Researcher: The target is the addiction module toxin RelE from Candidatus Paceibacterota: MYAVKFTRSAKKSFSKIATREQKRIALAIEKLAQDPTIGKSLKGVLKNLWSLRIGAYRVIYQIVKKELVIMVFAVGHRREIYR

The starting minibinder is: MTIYEAKRLLLRALGNEEDLLEALAQVYLDAELNGEPAAVLESRENGETIYDLYRRIDGQAYRIRLNLENAEKTTLSPVSEEEYRRAIAEYESQ

The predicted pose of the binder on its target:
């Protein structure tokens, strides 16, 4: 069981998301705490990062095994792509 | 984000490994959500570690060349579509 933490910038981004969607994301993040490998690992320089899709949202995180921590580095919404 | 915002974010993060990883994650996510993939490639130049970040914004491909040992050598330049595609392919093959 992993503890979930947010970087300062990720927490700021998360706080701007509507409360209903924050709850959906939080539930998905609880699943990460149980099994951090449900996301997709990134490559090369970013190989220690993972990406998880949650509906229209995407979360970038790192699995810090020694500390039993999932560090959330970024949260974003796909809708902003089309603006 | 604009390419200048991406460069600024990455530059401010040089000198701290976790800050740099966080900045890279933010830039990479923005590219992914924008539907135009990014690539981050590592190389060494004269013993200095270089991260080349490629992304396409508003129809123009760019390279941000981060010099991890000498922030002042960090550059931003437009690149050809061919160079961009090669960088994406190289990144994806890793």

How does it sit?

Modeller: Its second helix lays Leu21, Ala25 and Leu29 against the target's sheet around Ile60 and Phe73, while its strands and C-terminal end meet the target's Lys43–Leu46 loop. All structures and binding changes here are computed, not measured. Each step alters the template, the best binder so far.

Researcher: Are valine in place of Leu21 and tyrosine in place of Ala25 predicted to be worth keeping?

Modeller: No, modelled binding declines sharply, and no reliable pose emerges. Leu21 originally touches target Leu49 and Phe73, and Ala25 meets Ile60 and Phe73. Tyrosine may be too bulky there, though either substitution could be responsible.

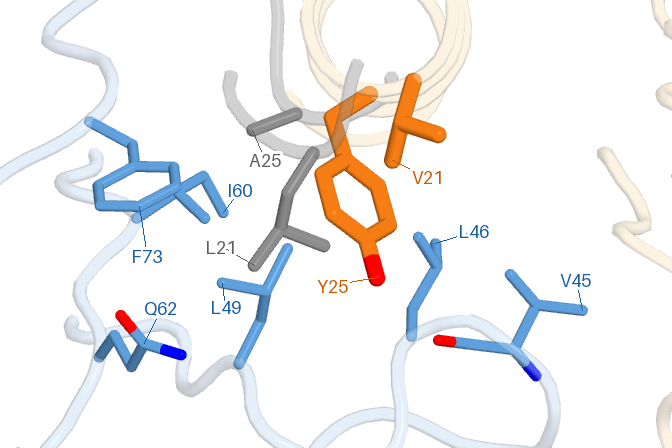
Tyr25 and Val21, overlaid on the earlier pose near target Leu49, Ile60 and Phe73, with old side chains gray, new ones orange and target residues blue. In every panel, a dashed line is a polar contact in that particular model; a bond that most other predictions lack is treated as absent in the text.

Researcher: With valine in place of Leu29 and aspartate in place of strand residue Leu41, is predicted binding stronger or weaker?

Modeller: Weaker. Valine retains target Arg58 and Ile60 but trades Ala74 and Val75 for Gly76, perhaps filling the space less well. Position 41 makes no steady target contact either way, though aspartate could unsettle the strand.

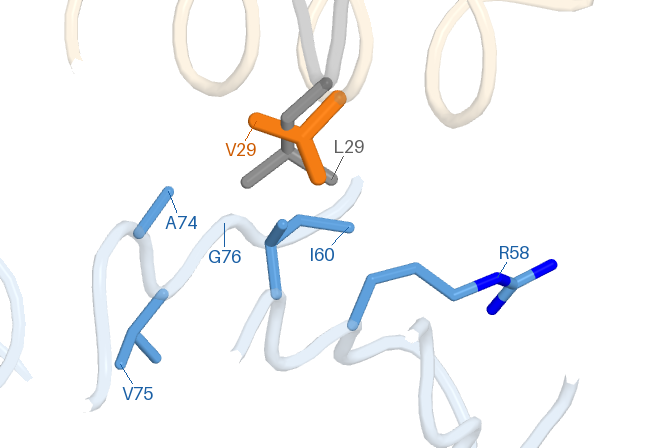
Valine in place of Leu29, near target Arg58, Ile60 and Gly76.

Researcher: How would you classify predicted binding with tryptophan in place of Glu92 and histidine in place of Gln94?

Modeller: Decreased. Tryptophan rests against target Lys43, but the backbone hydrogen bond from position 92 disappears. Histidine gives up target Gly44 and only grazes Lys43. Either loss could matter.

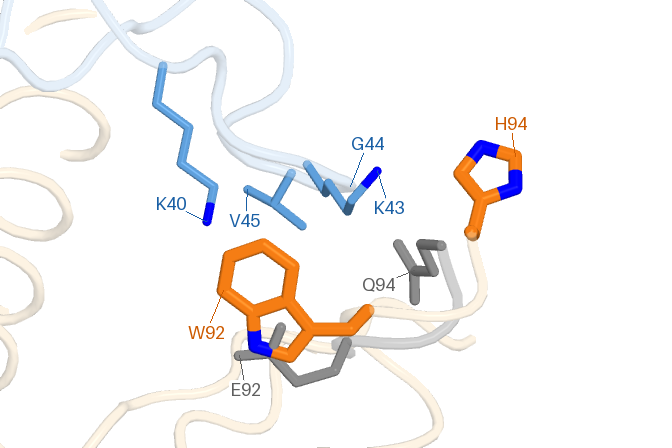
Trp92 and His94 replacing glutamate and glutamine, near target Lys43 and Gly44.

Researcher: Do lysine in place of Leu29 and alanine in place of Val40 leave predicted affinity intact?

Modeller: No, it drops steeply, with no dependable pose. Lysine probably brings positive charge to a greasy site beside target Arg58, while alanine shortens a side chain that covers target Val45 and Leu46.

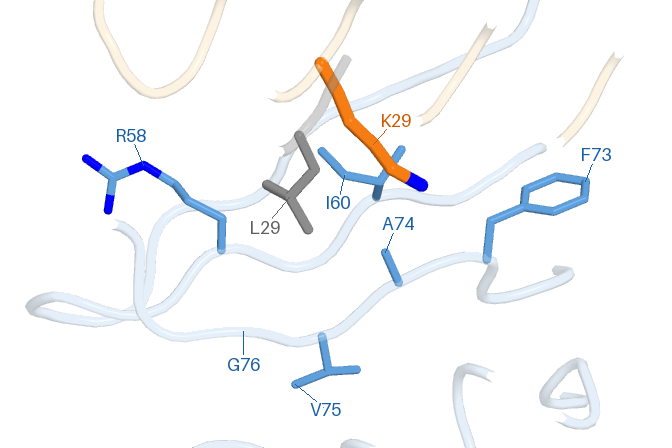
Lysine in place of Leu29, near target Arg58, Ile60 and Ala74.

Researcher: Would the predictions favor keeping phenylalanine in place of Leu9 and aspartate in place of Leu33?

Modeller: Yes, modelled binding improves, and both enter the template. Leu33 lies along target Gly76–Arg78, whereas aspartate forms salt bridges with target Arg53, Arg58 and Arg78. In the first helix, Phe9 reaches target Tyr82, which leucine does not. Both plausibly help. The pose also shifts, moving binder Leu21 off target Leu49 and Phe73.

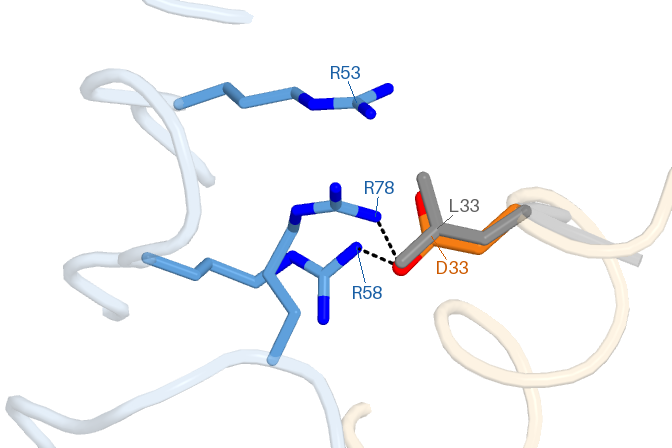
Aspartate in place of Leu33, near target Arg53, Arg58 and Arg78, with the old binder overlaid on the new pose.

Researcher: Is binding predicted to be stronger or weaker with aspartate in place of Leu29 and glutamate in place of Tyr91?

Modeller: Much weaker. Leu29 now nestles among target Leu42, Ser51, Arg58 and Ile60. Aspartate gains salt bridges to Lys40, Arg53 and Arg58 but abandons Leu42 and Ile60, and Glu91 loses tyrosine's hydrogen bond to the target's Lys43 backbone. The new charge pairs apparently cannot compensate.

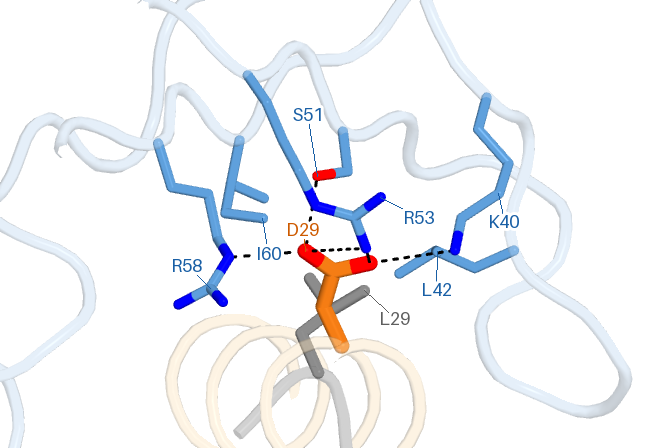
Aspartate in place of Leu29, near target Lys40, Leu42, Arg53 and Arg58.

Researcher: Does phenylalanine in place of Leu21 increase predicted binding, decrease it or leave it unchanged?

Modeller: Essentially unchanged, so leucine stays. The contact moves from target Val45 to Leu46, apparently exchanging one hydrophobic touch for another.

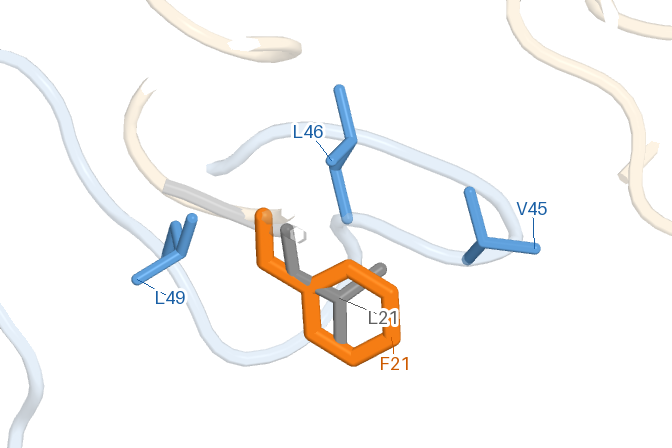
Phenylalanine in place of Leu21, near target Val45 and Leu46.

Researcher: Does modelled affinity hold with leucine in place of Gln26?

Modeller: No, it drops. Both residues touch target Ile60 and Ile81, but binder Leu29 loses Ile60. Leucine's shape may disturb the neighboring packing.

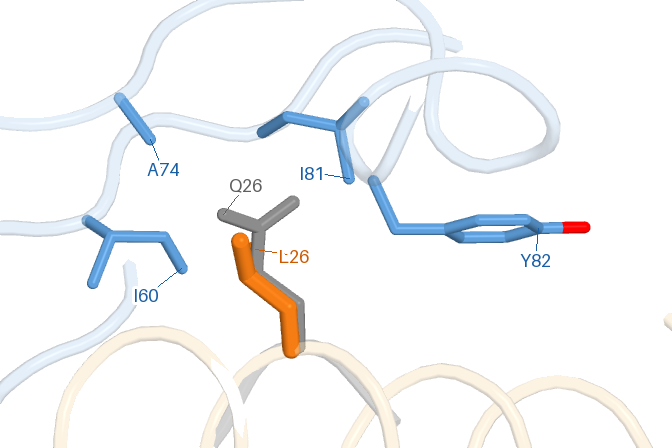
Leucine in place of Gln26, near target Ile60 and Ile81.

Researcher: Are valine in place of Arg12 and tryptophan in place of Glu22 worth adopting, by prediction?

Modeller: No, computed binding declines. Valine loses arginine's faint contact with target Tyr82 and Arg83. Tryptophan leaves target Phe73 for Ile60, Ala74, Gly76 and Arg83, while binder Gln26 and Leu29 both lose Ile60. The large ring may displace them.

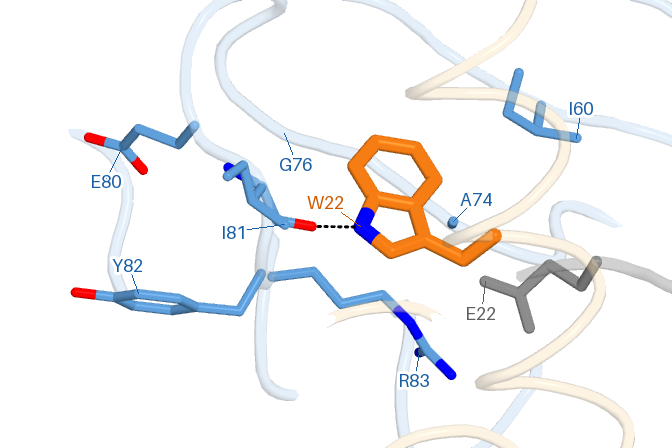
Tryptophan in place of Glu22, near target Ile60, Ala74 and Arg83.

Researcher: Stronger or weaker predicted binding for asparagine in place of Leu29?

Modeller: Far weaker. Asparagine hydrogen-bonds to target Ser51 and still touches Arg58, but loses Leu42 and Ile60. Since it is near leucine's size and the only substitution, this suggests the site needs hydrophobic packing.

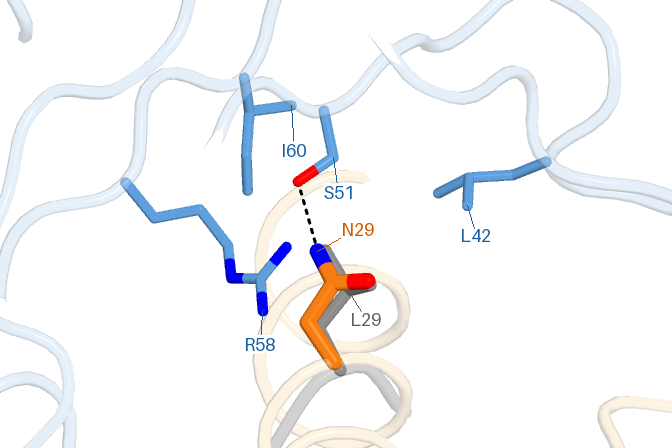
Asparagine in place of Leu29, near target Leu42, Ser51 and Ile60.

Researcher: Classify the predicted effect on binding of tyrosine in place of Leu29 with arginine in place of Gln94.

Modeller: Greatly decreased. Tyrosine keeps target Leu42, Ser51 and Arg58 but misses Ile60, so shape probably matters too. Arginine may share the blame, leaving target Gly44 and only brushing Lys43.

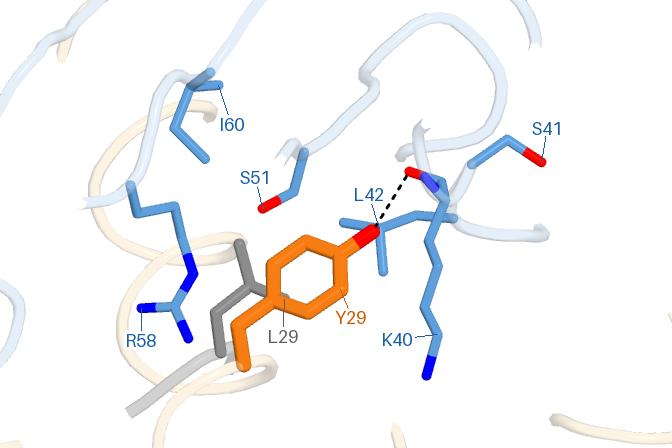
Tyrosine in place of Leu29, near target Leu42, Arg58 and Ile60.

Researcher: Is predicted affinity intact with glutamine in place of Glu18 and isoleucine in place of Gln26?

Modeller: It actually increases, and both join the template. Isoleucine keeps target Ile60 and Ile81 and adds Tyr82. Gln18 grazes target Leu49, Gln62 and Phe73, where glutamate makes no steady contact. Given leucine's result at 26, isoleucine's branching may fit better, or Gln18 may supply the gain.

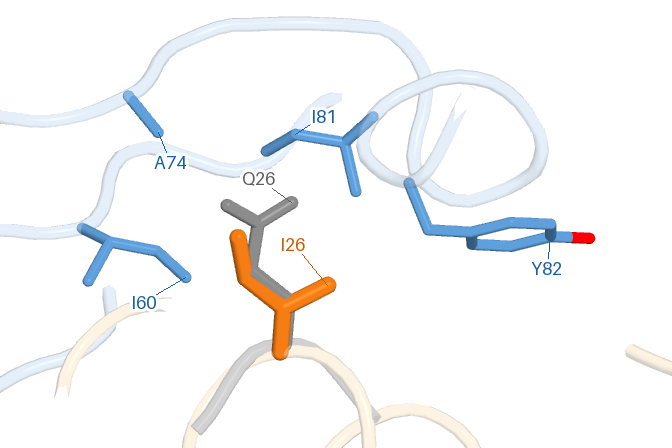
Isoleucine in place of Gln26, near target Ile60, Ile81 and Tyr82.

Researcher: Is histidine in place of Glu42 expected to be worth keeping?

Modeller: Not especially; predicted binding barely changes, so glutamate stays. From the binder's first strand, histidine meets target Val45 more fully, but binder Glu92 loses its backbone hydrogen bond to Lys43, perhaps offsetting that.

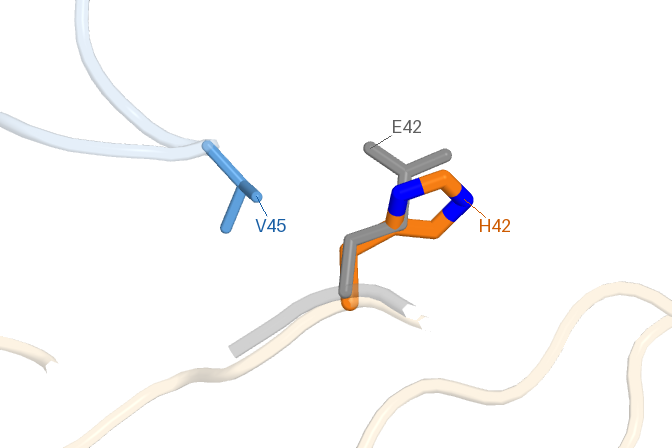
Histidine in place of Glu42, near target Val45.

Researcher: Do leucine in place of Phe9 and glutamate in place of Ile26 make modelled binding stronger or weaker?

Modeller: Weaker. Both positions lose target Tyr82, and glutamate also loses Ile81, keeping only Ile60. Hydrophobic cover of the target's tail seems useful, though the two effects cannot be separated.

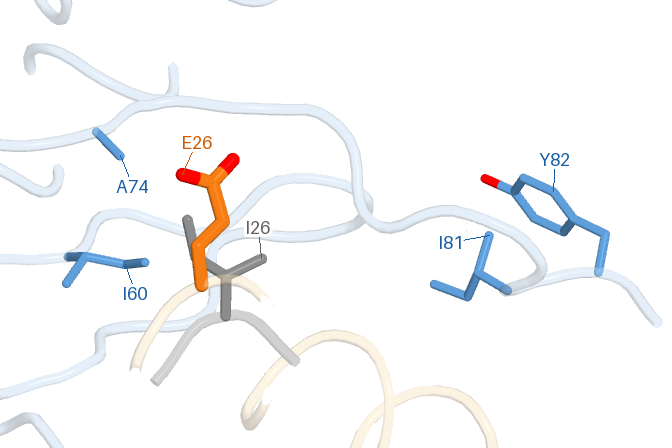
Glutamate in place of Ile26, near target Ile60, Ile81 and Tyr82.

Researcher: With valine in place of Glu22, is predicted binding increased, decreased or unchanged?

Modeller: Increased, and valine enters the template. It keeps target Phe73 and adds Leu49, although binder Ile26 loses Ile60 and Tyr82. A compact nonpolar side chain probably suits this greasy patch better than a charged or bulky one.

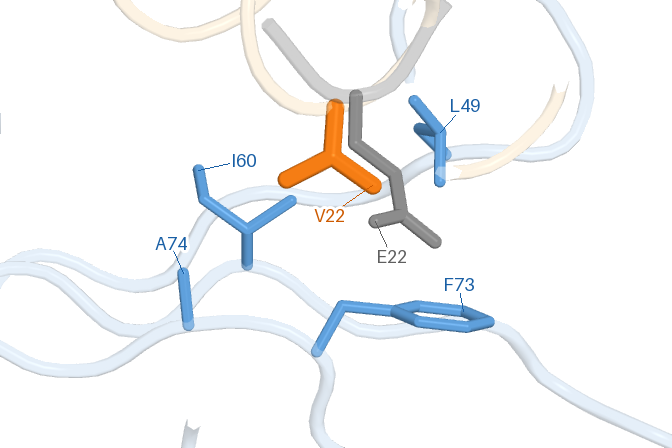
Valine in place of Glu22, near target Leu49 and Phe73.

Researcher: Do tyrosine in place of Phe9 and histidine in place of Glu92 preserve predicted affinity?

Modeller: Yes, roughly, and the template stands. Either ring at 9 contacts target Tyr82. Histidine forfeits the salt bridge and backbone hydrogen bond to target Lys43, perhaps balanced by binder Val22 and Ile26 picking up Ile60.

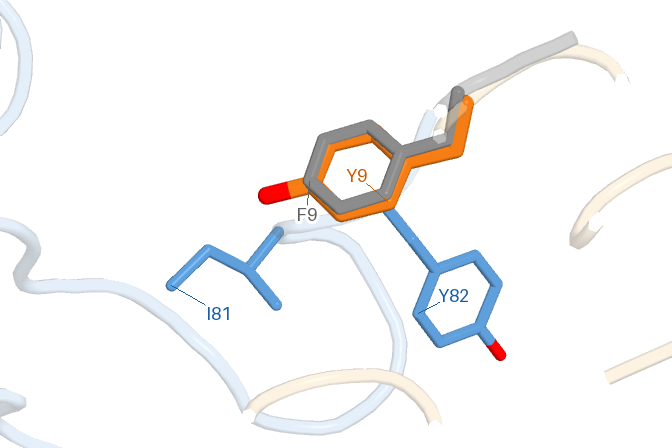
Tyrosine in place of Phe9, near target Ile81 and Tyr82.

Researcher: Would lysine in place of Leu21 and alanine in place of Glu92 be worth adopting for predicted binding?

Modeller: Not especially; it hardly moves, so neither is kept. Lysine, like leucine, only skims target Val45, Leu46 and Leu49. Alanine retains the backbone hydrogen bond to target Lys43 without the salt bridge, which therefore looks dispensable.

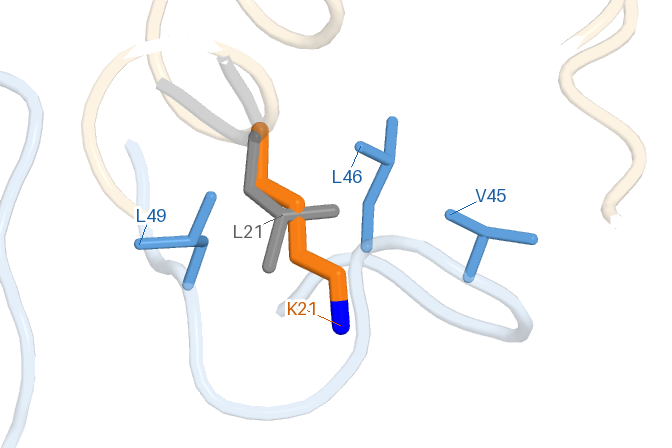
Lysine in place of Leu21, near target Val45, Leu46 and Leu49.

Researcher: Which design comes out best overall?

Modeller: The one carrying Phe9, Gln18, Val22, Ile26 and Asp33, with a confidently modelled interface and far better predicted binding than the start: MTIYEAKRFLLRALGNEQDLLVALAIVYLDAEDNGEPAAVLESRENGETIYDLYRRIDGQAYRIRLNLENAEKTTLSPVSEEEYRRAIAEYESQ

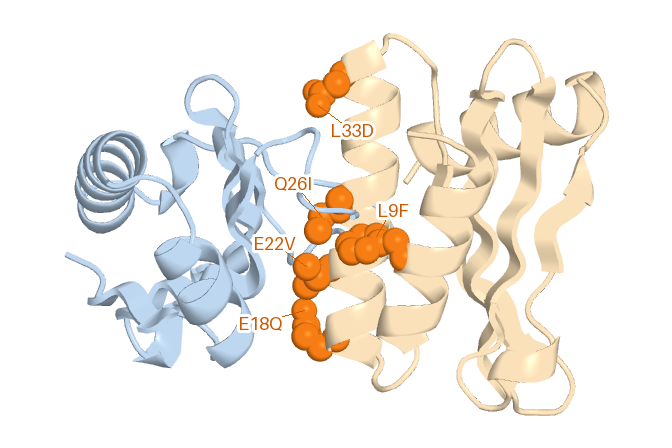
The final complex, with the target pale blue, the binder pale orange and side chains differing from the start as orange spheres.

Researcher: What does this target want from a binder?

Modeller: The predictions favor a hydrophobic helix face flanked by acidic residues. Binder Leu29, against target Leu42 and Arg58, has the clearest support, since every variant replacing it fares worse. Compact Val22 suits target Leu49 and Phe73. Asp33 facing the three arginines, an aromatic at 9 against Tyr82, and Ile26 against Ile81 also look favorable, though each arrives with another substitution.

The best design also pairs Glu5 and Glu32 with target Arg83 and Lys40, and holds the target's Lys43–Leu46 loop through Ala25, Tyr28, Val40, Tyr51, Tyr91 and Gln94. In this pose, positions 21, 42 and 92 tolerate some variation. The predictions argue against polar or charged residues at 29, leucine or glutamate at 26 and, more tentatively, large rings at 22, 25 or 29.